# Tuning an antibody Fv against CyaY

The target is the iron donor protein CyaY: MLDETTFRRESDRALEALKQSLIAAEEESEAFEAEENNGVLNILFEDGTSKFVLTPNTPVRQLWISATSTSFKLEWSESASAFVLPKTGEDLKTLTQRLLREHLNDATITLA

The starting Fv, with its heavy chain (HC) and light chain (LC) each numbered sequentially: VH: QITLKESGPTLVKPTQTLTLTCTFSGFKLSFKSVLISWIRQPPGKALEWLASIDVDDEKYYNPSLKSRLTVTKDTSKNQVVLTMTNMDPVDTATYYCARARRGYFNYWGQGTLVTVSS VL: DIQMTQSPSSLSTSVGDRVTITCRASQDISKKVAWYQQKPGKAPKLLIYDASYLRSGVASRFSGSGSGTDFTFTISSLQPEDVATYFCQQTYSPLATFGQGTKLEIK

Computed backbone of the complex, before any changes:
């Protein structure tokens, strides 16, 4: 299990990198907006009610994504040096991109 | 595809009220972080922010000019309107409509020069 | 009111030189600074947001740094097309304020 100091550092780094990728993608798409509030990263949509919520869960050393009614729990992979979804191997950015494409029915959304 | 365009008079006499319209396309005012703003620039001088309005009709005004400014929107026409009262020759400037997101003005209209003289 | 003090007011230097422009906020604004380029007769163009992030499509020779009250904008190797006036802006408050501008010329 990753130690707490390393988990906090790597999760903060991953979420900040994702936030910046989302902000850059907002310039190309007017369909979503990243919002950070007290260490929680939200992705808001035009309907004003749906959102994705991304938050670290330090006790279990996981990054959690709540995508409407479905949640995903990413774990640190030493070999990837990244948080990944164990079932698919997707890192945080790749998974978020797929979830955005599905939610918006838009295969052109790209997180760089 | 995001555009903003300023329209209104180019010549105004001292004491008159200036009304400028910004017509925008390629986006909706859907997110709170997005502001439609008016910014002016006297010839050869610094930019001066005047007013902004958001999706919830929350309005922001430059404190030094607040008594002279009104900003309104008409979402059905994708328009934002600036009214500035009691114009003076020192108000001669290029007036820009711009879209801010997160406080950064990432899209600007071409601007319209408004000359205030008798 | 957050004042943005920009320096220098003008700068004349040679193609290929490193250019540095500074901006100081009257209070701590975290990293909430944007930098703009404006050419004569044109609207300003956003280059940098959040002190250090390049807008998509902006040349990599442009960079920014700083936090708190002191911010720096840099052109690593000046090109002829970079002749313009440059402005900083605080984005901390919805009551936006701009620096006075720096007119950049080539010797």
């Amino acid at each position: 299990m990753l130690d707490e100091t390393t988990f906090r550092r790597e999760s903060d780094r991953a979420l900040e990198a994702l936030k910046q990728s989302l902000i850059a993608a907002e310039e190309e798409s007017e369909a979503f907006e990243a919002e950070e509030n007290n260490g929680v990263l939200n992705i808001l949509f035009e309907d004003g009610t749906s959102k994705f919520v991304l938050t670290p869960n330090t006790p279990v050393r996981q990054l959690w994504i709540s995508a409407t009614s479905t949640s995903f729990k990413l774990e640190w992979s030493e070999s990837a040096s990244a948080f990944v979804l164990p079932k698919t191997g997707e890192d945080l950015k790749t998974l978020t991109q797929r979830l955005l494409r599905e939610h918006l029915n838009d295969a052109t959304i790209t997180l760089a | 595809q995001i555009t903003l365009k300023e329209s209104g008079p180019t010549l105004v006499k001292p004491t008159q009220t200036l009304t400028l319209t910004c017509t925008f396309s390629g986006f909706k005012l859907s997110f709170k972080s997005v502001l439609i703003s008016w910014i002016r620039q006297p010839p050869g001088k610094a930019l001066e922010w005047l007013a902004s309005i958001d999706v919830d009709d929350e309005k922001y005004y430059n404190p030094s000019l607040k008594s002279r400014l009104t900003v309104t929107k008409d979402t059905s026409k994708n328009q934002v309107v600036l009214t500035m009262t009691n114009m003076d020759p020192v108000d001669t400037a290029t007036y820009y409509c711009a879209r801010a997101r997160r406080g950064y003005f990432n899209y600007w209209g071409q601007g319209t020069l408004v000359t205030v003289s008798s | 009111d957050i004042q943005m003090t920009q320096s220098p007011s003008s700068l004349s230097t040679s193609v290929g030189d490193r250019v540095t422009i500074t901006c100081r906020a009257s209070q701590d604004i975290s990293k909430k600074v944007a930098w703009y380029q404006q050419k004569p007769g044109k609207a300003p163009k956003l280059l940098i947001y959040d002190a250090s992030y390049l807008r998509s499509g902006v040349a990599s020779r442009f960079s920014g740094s700083g936090s708190g009250t002191d911010f720096t904008f840099t052109i690593s190797s000046l090109q002829p097309e970079d002749v313009a006036t440059y402005f900083c802006q605080q984005t901390y408050s919805p009551l936006a304020t701009f620096g006075q501008g720096t007119k950049l010329e080539i010797k």

Every structure and binding outcome here is a computational prediction, not a measurement.

## The light chain and the target helix

Round 1 tries LC Tyr49Phe, in the framework. Honestly, this mutant looks like a wash in the predictions, so the starting design stays. The tyrosine rests against Ile23 on the target's helix, while phenylalanine only grazes it. Elsewhere, HC Phe27 loses its contact with target Glu30. Phenylalanine is tyrosine without the hydroxyl, so that group seems to contribute little here.

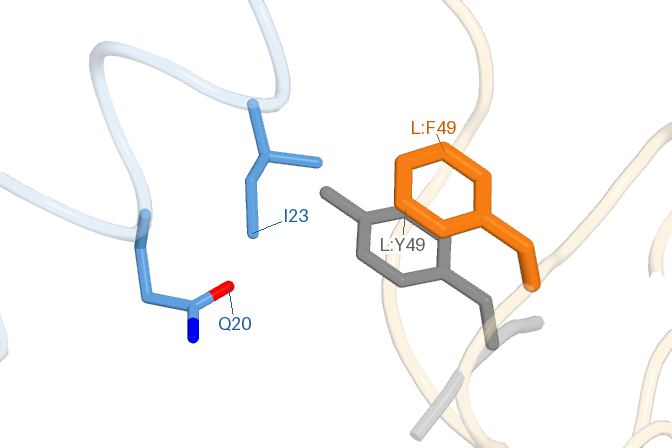
LC Tyr49Phe near target Gln20 and Ile23, with the old side chain in gray, the new one in orange and target residues in blue. Here and below, any dashes link polar atoms that lie close in one sampled model; some don't hold up in repeat predictions, and the text doesn't count them.

## The heavy-chain loops

Round 2 makes HC Phe31Val, in CDR-H1. So here's the deal with this variant: it is predicted to bind far worse, and it is dropped. The phenylalanine ring lies across target Ala31, Phe32, Glu33, Leu44, Phe45 and Glu46, a patch of strand and adjoining loop residues. With valine, the antibody can no longer be placed reliably on the target. A short, branched side chain probably cannot cover such a broad surface.

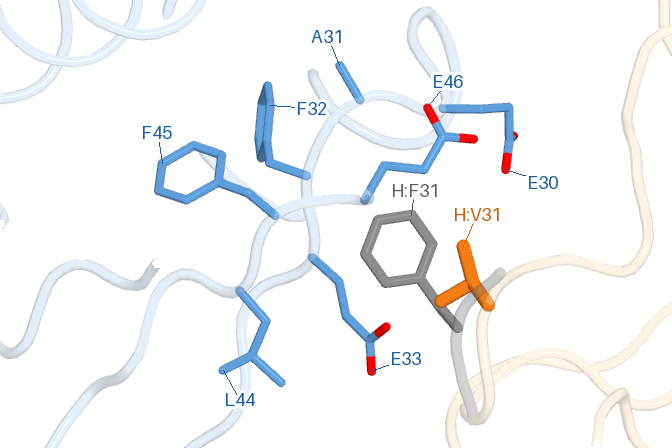
HC Phe31Val beside the target patch that includes Phe32, Glu33, Leu44 and Phe45.

Round 3 brings HC Tyr104Trp, in CDR-H3. It seems that this substitution is favorable to predicted binding, and the variant becomes the best design so far. Tyrosine has no consistent contact with the target, whereas tryptophan settles against target Ile23. The larger indole ring plausibly bridges a gap and buries some of the helix's hydrophobic surface.

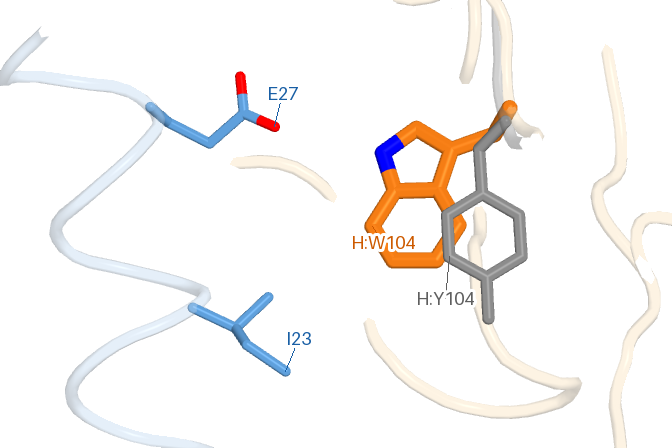
HC Tyr104Trp with target Ile23 and Glu27.

Round 4 adds HC Lys32Thr, in CDR-H1, to that design. Honestly, the modelled mutant looks like a step backward, so lysine stays. Neither side chain holds a steady contact with the target, which leaves the result unexplained. One possibility is that a positive charge helps from a distance, since this face of CyaY is rich in glutamates.

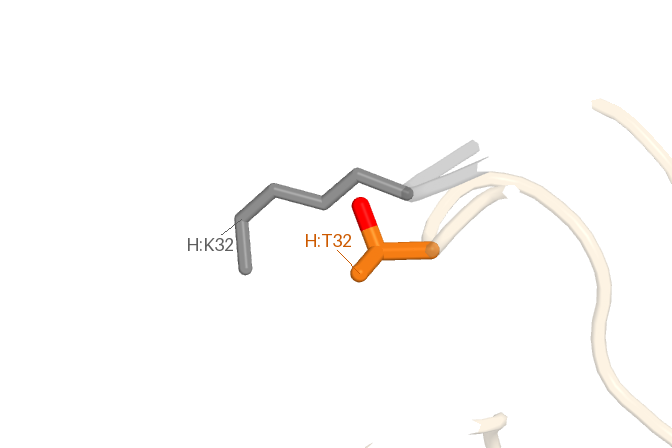
HC Lys32Thr, with no target residue close enough to be drawn.

## CDR-H3 and the acidic surface

Round 5 tests HC Asn106Asp, in CDR-H3. Here's the deal: the variant is predicted to bind about the same, and it is not kept. Asparagine hydrogen-bonds to target Glu27 in the starting design but only brushes it in the best design so far. Aspartate gives up even that. A negative charge might be expected to hurt near a glutamate, but perhaps it sits too far away to matter.

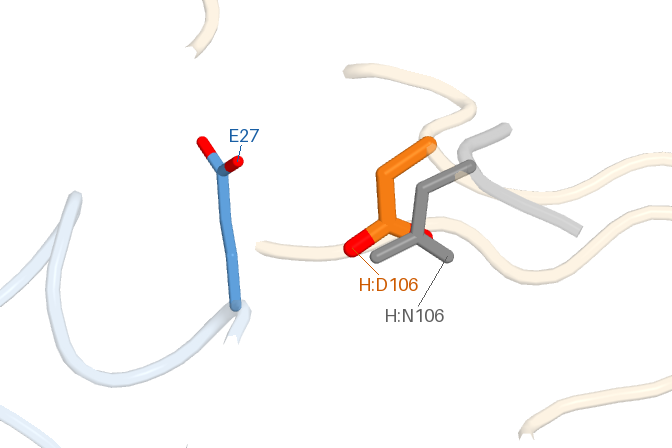
HC Asn106Asp with target Glu27.

Round 6 puts HC Asn106His at the same position. This seems inconsequential for computed binding, and asparagine remains. Histidine leans against target Glu27, and LC Arg55 gains close contact with that glutamate too. Meanwhile, HC Arg101 loses a hydrogen bond to the backbone of target Phe32, and HC Trp104 comes away from target Ile23. The gains and losses may simply cancel.

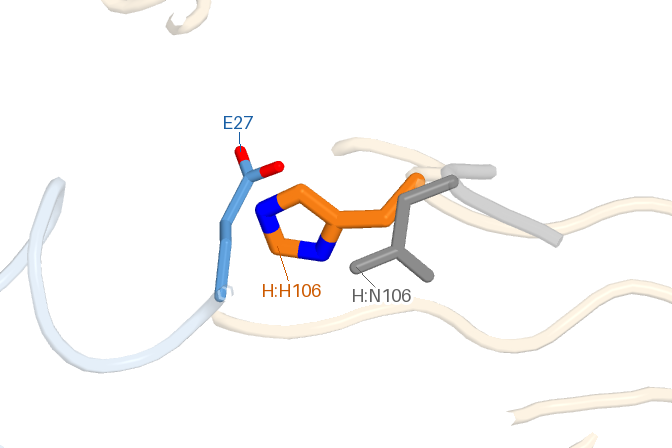
HC Asn106His with target Glu27.

Round 7 tries HC Arg102Phe, in the same loop. Frankly, the prediction looks like a large step backward, and the mutant is set aside. Arginine lies against target Ile23, forms a salt bridge with Glu26 and hydrogen-bonds to the backbone of Ala34. The phenylalanine variant yields no trustworthy model of the complex. Its ring could suit the isoleucine, but it cannot donate hydrogen bonds, and leaving the glutamate without a polar partner here is a likely cost.

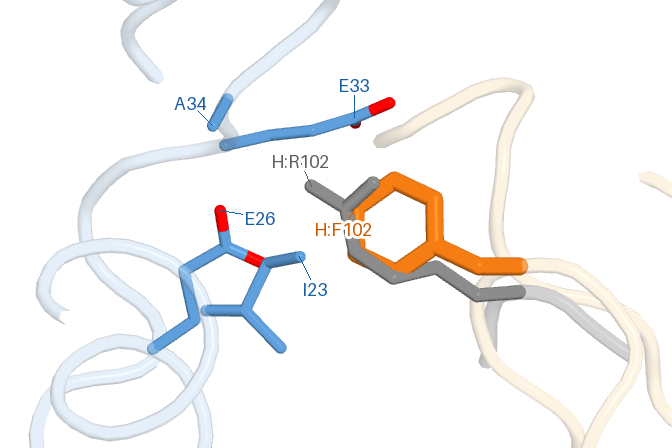
HC Arg102Phe with target Ile23, Glu26, Glu33 and Ala34.

Round 8 moves next door with HC Arg101Thr. The deal with this variant is that it is expected to bind worse, so arginine stays. That arginine runs along target Glu26, forms salt bridges with Glu26, Glu30 and Glu33, and hydrogen-bonds to the backbone of Phe32. Threonine keeps no lasting contact. It presumably lacks both the reach and the charge to engage this cluster of carboxylates.

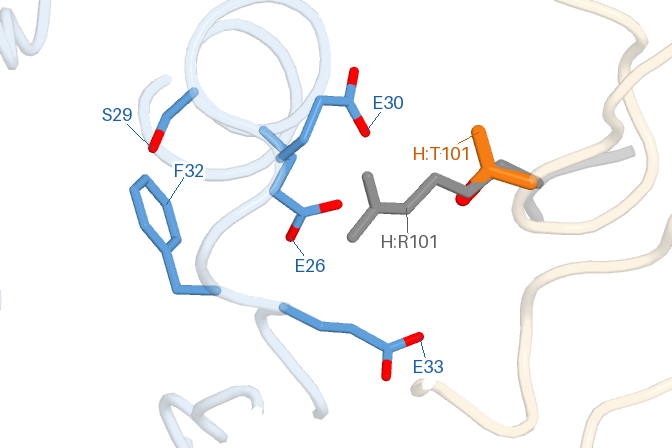
HC Arg101Thr with target Glu26, Glu30, Phe32 and Glu33.

Round 9 follows with HC Arg101Ser. It seems that serine, placed in the best design so far, is unfavorable to predicted binding, and it is dropped too. Arginine's salt bridges and backbone hydrogen bond disappear, and serine makes no steady contact in their place. A small hydroxyl side chain, branched or not, appears to be a poor stand-in for a long, charged one.

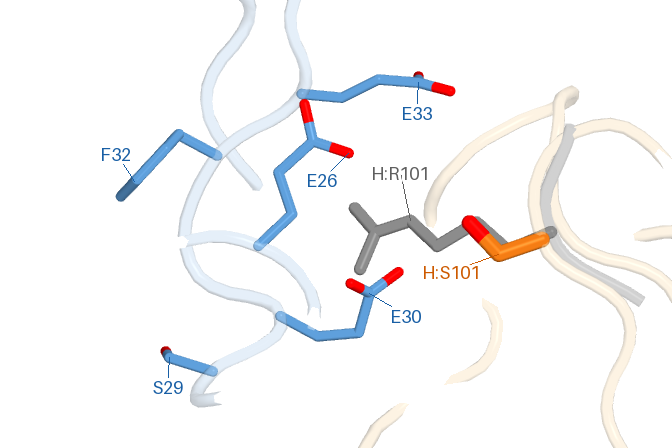
HC Arg101Ser with target Glu26, Glu30, Phe32 and Glu33.

## Across the strands and the helix

Round 10 returns to CDR-H1 with HC Phe31Ile. Honestly, this mutant looks like a major setback in the predictions, and phenylalanine stays. Where the ring spans the patch around target Phe32 and Leu44, isoleucine leaves the binding arrangement uncertain. Isoleucine is strongly hydrophobic and larger than valine, so greasiness alone seems insufficient. The ring's size and flat shape probably matter.

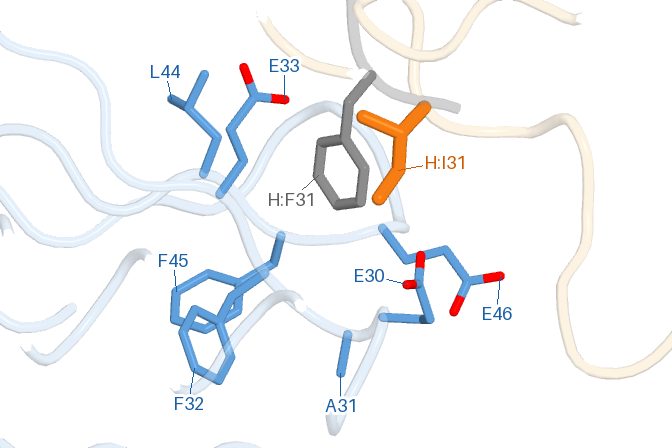
HC Phe31Ile beside target Phe32, Glu33, Leu44, Phe45 and their neighbors.

Round 11 makes HC Arg102His, in CDR-H3. So here's the deal: it is predicted to bind better, and it joins HC Trp104 in the best design so far. Histidine gives up arginine's salt bridge to target Glu26 and its bond to the Ala34 backbone. It keeps the Ile23 contact, nestles against Glu26 and Glu33, and hydrogen-bonds to Glu26. LC Asp50 also gains a hydrogen bond to target Gln20. Read alongside the phenylalanine result, this suggests that the site welcomes a compact ring as long as it can hydrogen-bond, and that a full positive charge is optional.

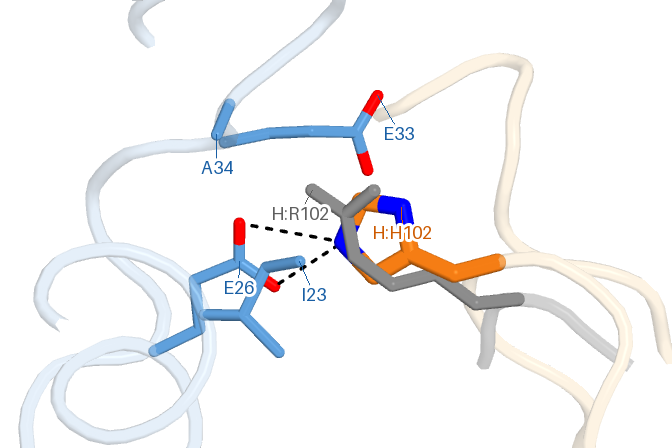
HC Arg102His with target Ile23, Glu26, Glu33 and Ala34.

## Around target Glu30 and Glu33

Round 12 tests HC Phe27Leu, in CDR-H1. It seems to make little difference to modelled binding and is not carried forward. By now the phenylalanine only skims target Glu30, and leucine has no regular contact at all. Next door, HC Lys28 gains a salt bridge with target Glu46, without a clear net benefit. Unlike the ring at HC position 31, this one appears dispensable.

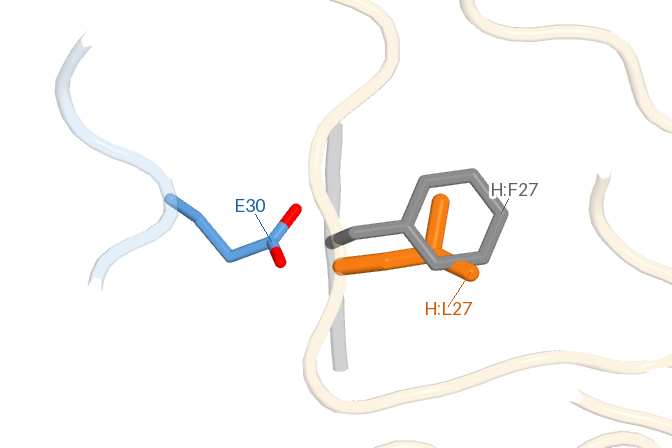
HC Phe27Leu with target Glu30.

Round 13 tries HC Val34Ser, also in CDR-H1. Honestly, the computed result looks like a wash, so the best design so far is unchanged. Valine and serine each make only glancing contact with target Glu33. With so little interaction at stake, trading a small hydrophobic side chain for a small polar one apparently matters little.

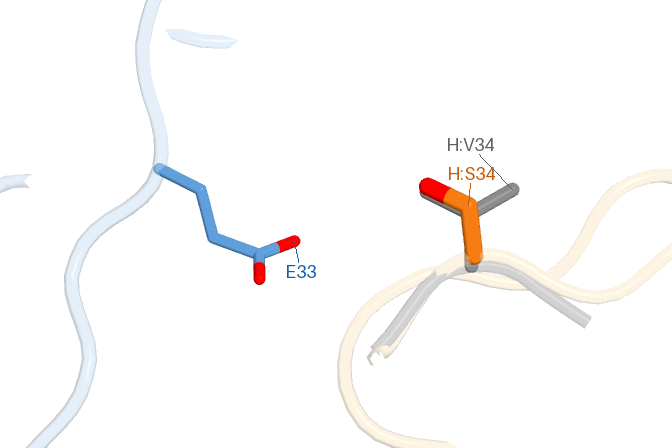
HC Val34Ser with target Glu33.

Round 14 brings HC Arg101His, in CDR-H3. Here's the deal with this one: predicted binding is worse, and arginine stays. Histidine touches target Glu26 and hydrogen-bonds to it, but the salt bridges to Glu26, Glu30 and Glu33 and the bond to the Phe32 backbone are gone. Elsewhere, HC Ser33 gains a backbone hydrogen bond to target Glu33, while packing is lost between HC Phe31 and target Leu44, HC His102 and target Glu26, and LC Tyr49 and target Ile23. Histidine suits the neighboring position, but here it is probably too short and too weakly charged.

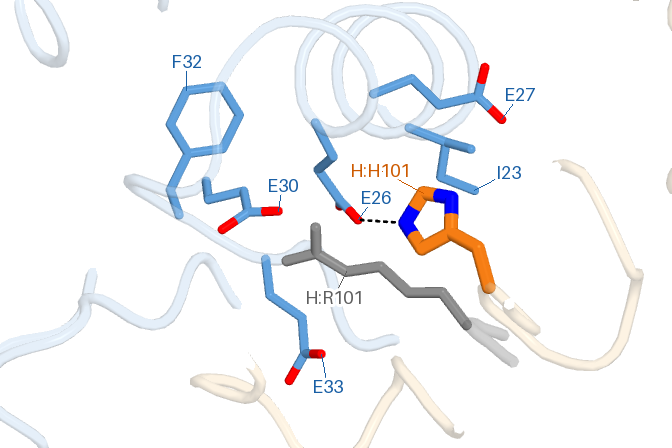
HC Arg101His among target residues including Glu26, Glu30, Phe32 and Glu33.

## CDR-H1 and the target strands

Round 15 makes HC Val34Met. It seems that methionine is favorable to predicted binding, and it is carried forward with HC His102 and Trp104. Valine's faint contact with target Glu33 gives way to a faint one with Glu30, and HC Ser33 gains a backbone hydrogen bond to target Glu33. Methionine's own contact hardly explains the gain. Its longer, flexible side chain may settle the loop in a way that valine and serine do not.

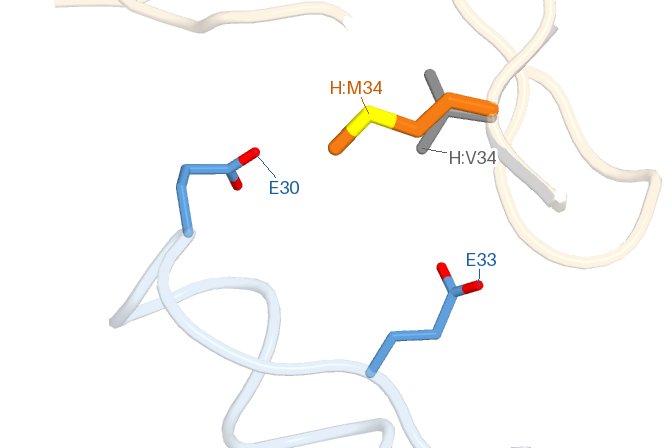
HC Val34Met with target Glu30 and Glu33.

Round 16 tests HC Phe31Gly. Frankly, the modelled mutant looks like a big step backward, and it is discarded. The ring's broad contact with the strand patch shrinks to a light touch on target Glu33. HC Ser30 loses its hydrogen bond to target Glu46, and HC Arg101 loses its packing against target Glu26 and its bond to the Phe32 backbone. HC Lys32 picks up a salt bridge with target Glu35 and a contact with Leu44, but these do not compensate. The phenylalanine may therefore help position other interface residues as well.

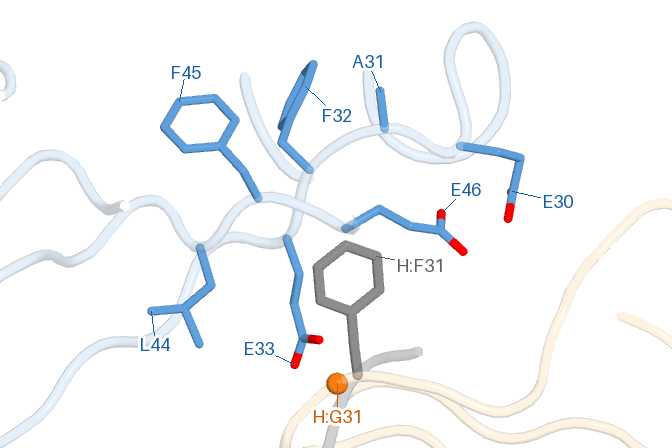
HC Phe31Gly beside the target patch around Phe32, Glu33, Leu44 and Glu46.

Round 17 tries HC Lys32Arg. So here's the deal: the variant is expected to bind about the same, and lysine stays. In the best design so far, lysine just brushes target Glu33, and arginine does likewise. Together with the threonine result, this fits the idea that a positive charge matters more here than any particular contact.

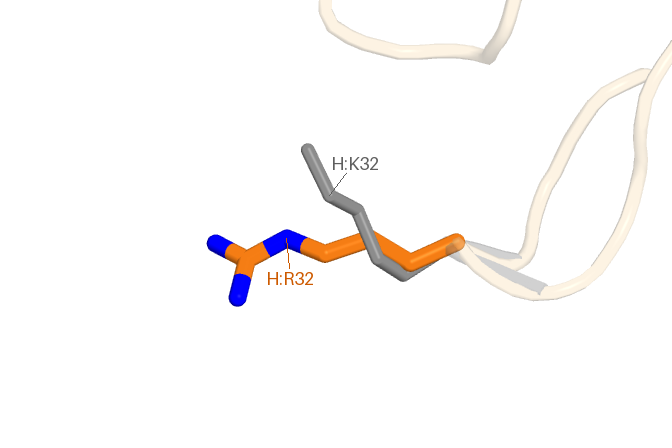
HC Lys32Arg, with no target residue near enough to appear.

## What CyaY wants from a binder

The best design overall carries HC Val34Met/Arg102His/Tyr104Trp and is predicted to bind far better than the start, with a confidently modelled interface.

Its sequence is: VH: QITLKESGPTLVKPTQTLTLTCTFSGFKLSFKSMLISWIRQPPGKALEWLASIDVDDEKYYNPSLKSRLTVTKDTSKNQVVLTMTNMDPVDTATYYCARARHGWFNYWGQGTLVTVSS VL: DIQMTQSPSSLSTSVGDRVTITCRASQDISKKVAWYQQKPGKAPKLLIYDASYLRSGVASRFSGSGSGTDFTFTISSLQPEDVATYFCQQTYSPLATFGQGTKLEIK

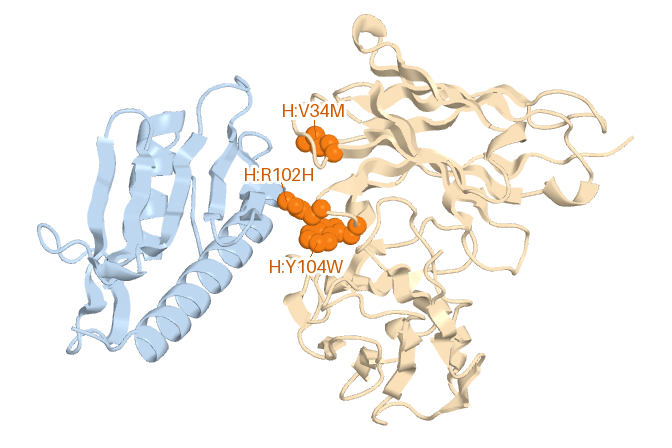
The whole final complex, with the target in pale blue, the binder in pale orange and the HC Val34Met/Arg102His/Tyr104Trp side chains as orange spheres.

The predictions favor a broad aromatic ring at HC position 31, covering the target patch from Ala31 to Glu33 and from Leu44 to Glu46. At HC 101 they favor arginine, whose length and charge suit target Glu26, Glu30 and Glu33. HC 102 appears to need a side chain that both packs against target Ile23 and offers Glu26 a polar partner, with histidine the best of those tried. Tryptophan at HC 104 adds cover for target Ile23, and methionine at HC 34 seems to help indirectly.

Around this core, HC Arg99 pairs with target Glu30, LC Arg55 pairs with target Glu27, and LC Asp50 and Tyr53 engage target Gln20, although no round tests their importance. LC 49, HC 27 and HC 106 tolerate the substitutions tried without gaining from them.

The predictions argue against small or branched aliphatic residues at HC 31, shorter side chains at HC 101, a purely hydrophobic ring at HC 102 and, more tentatively, removing the positive charge at HC 32. Overall, they favor aromatic rings over CyaY's hydrophobic spots, with positive or hydrogen-bonding side chains that reach its glutamates.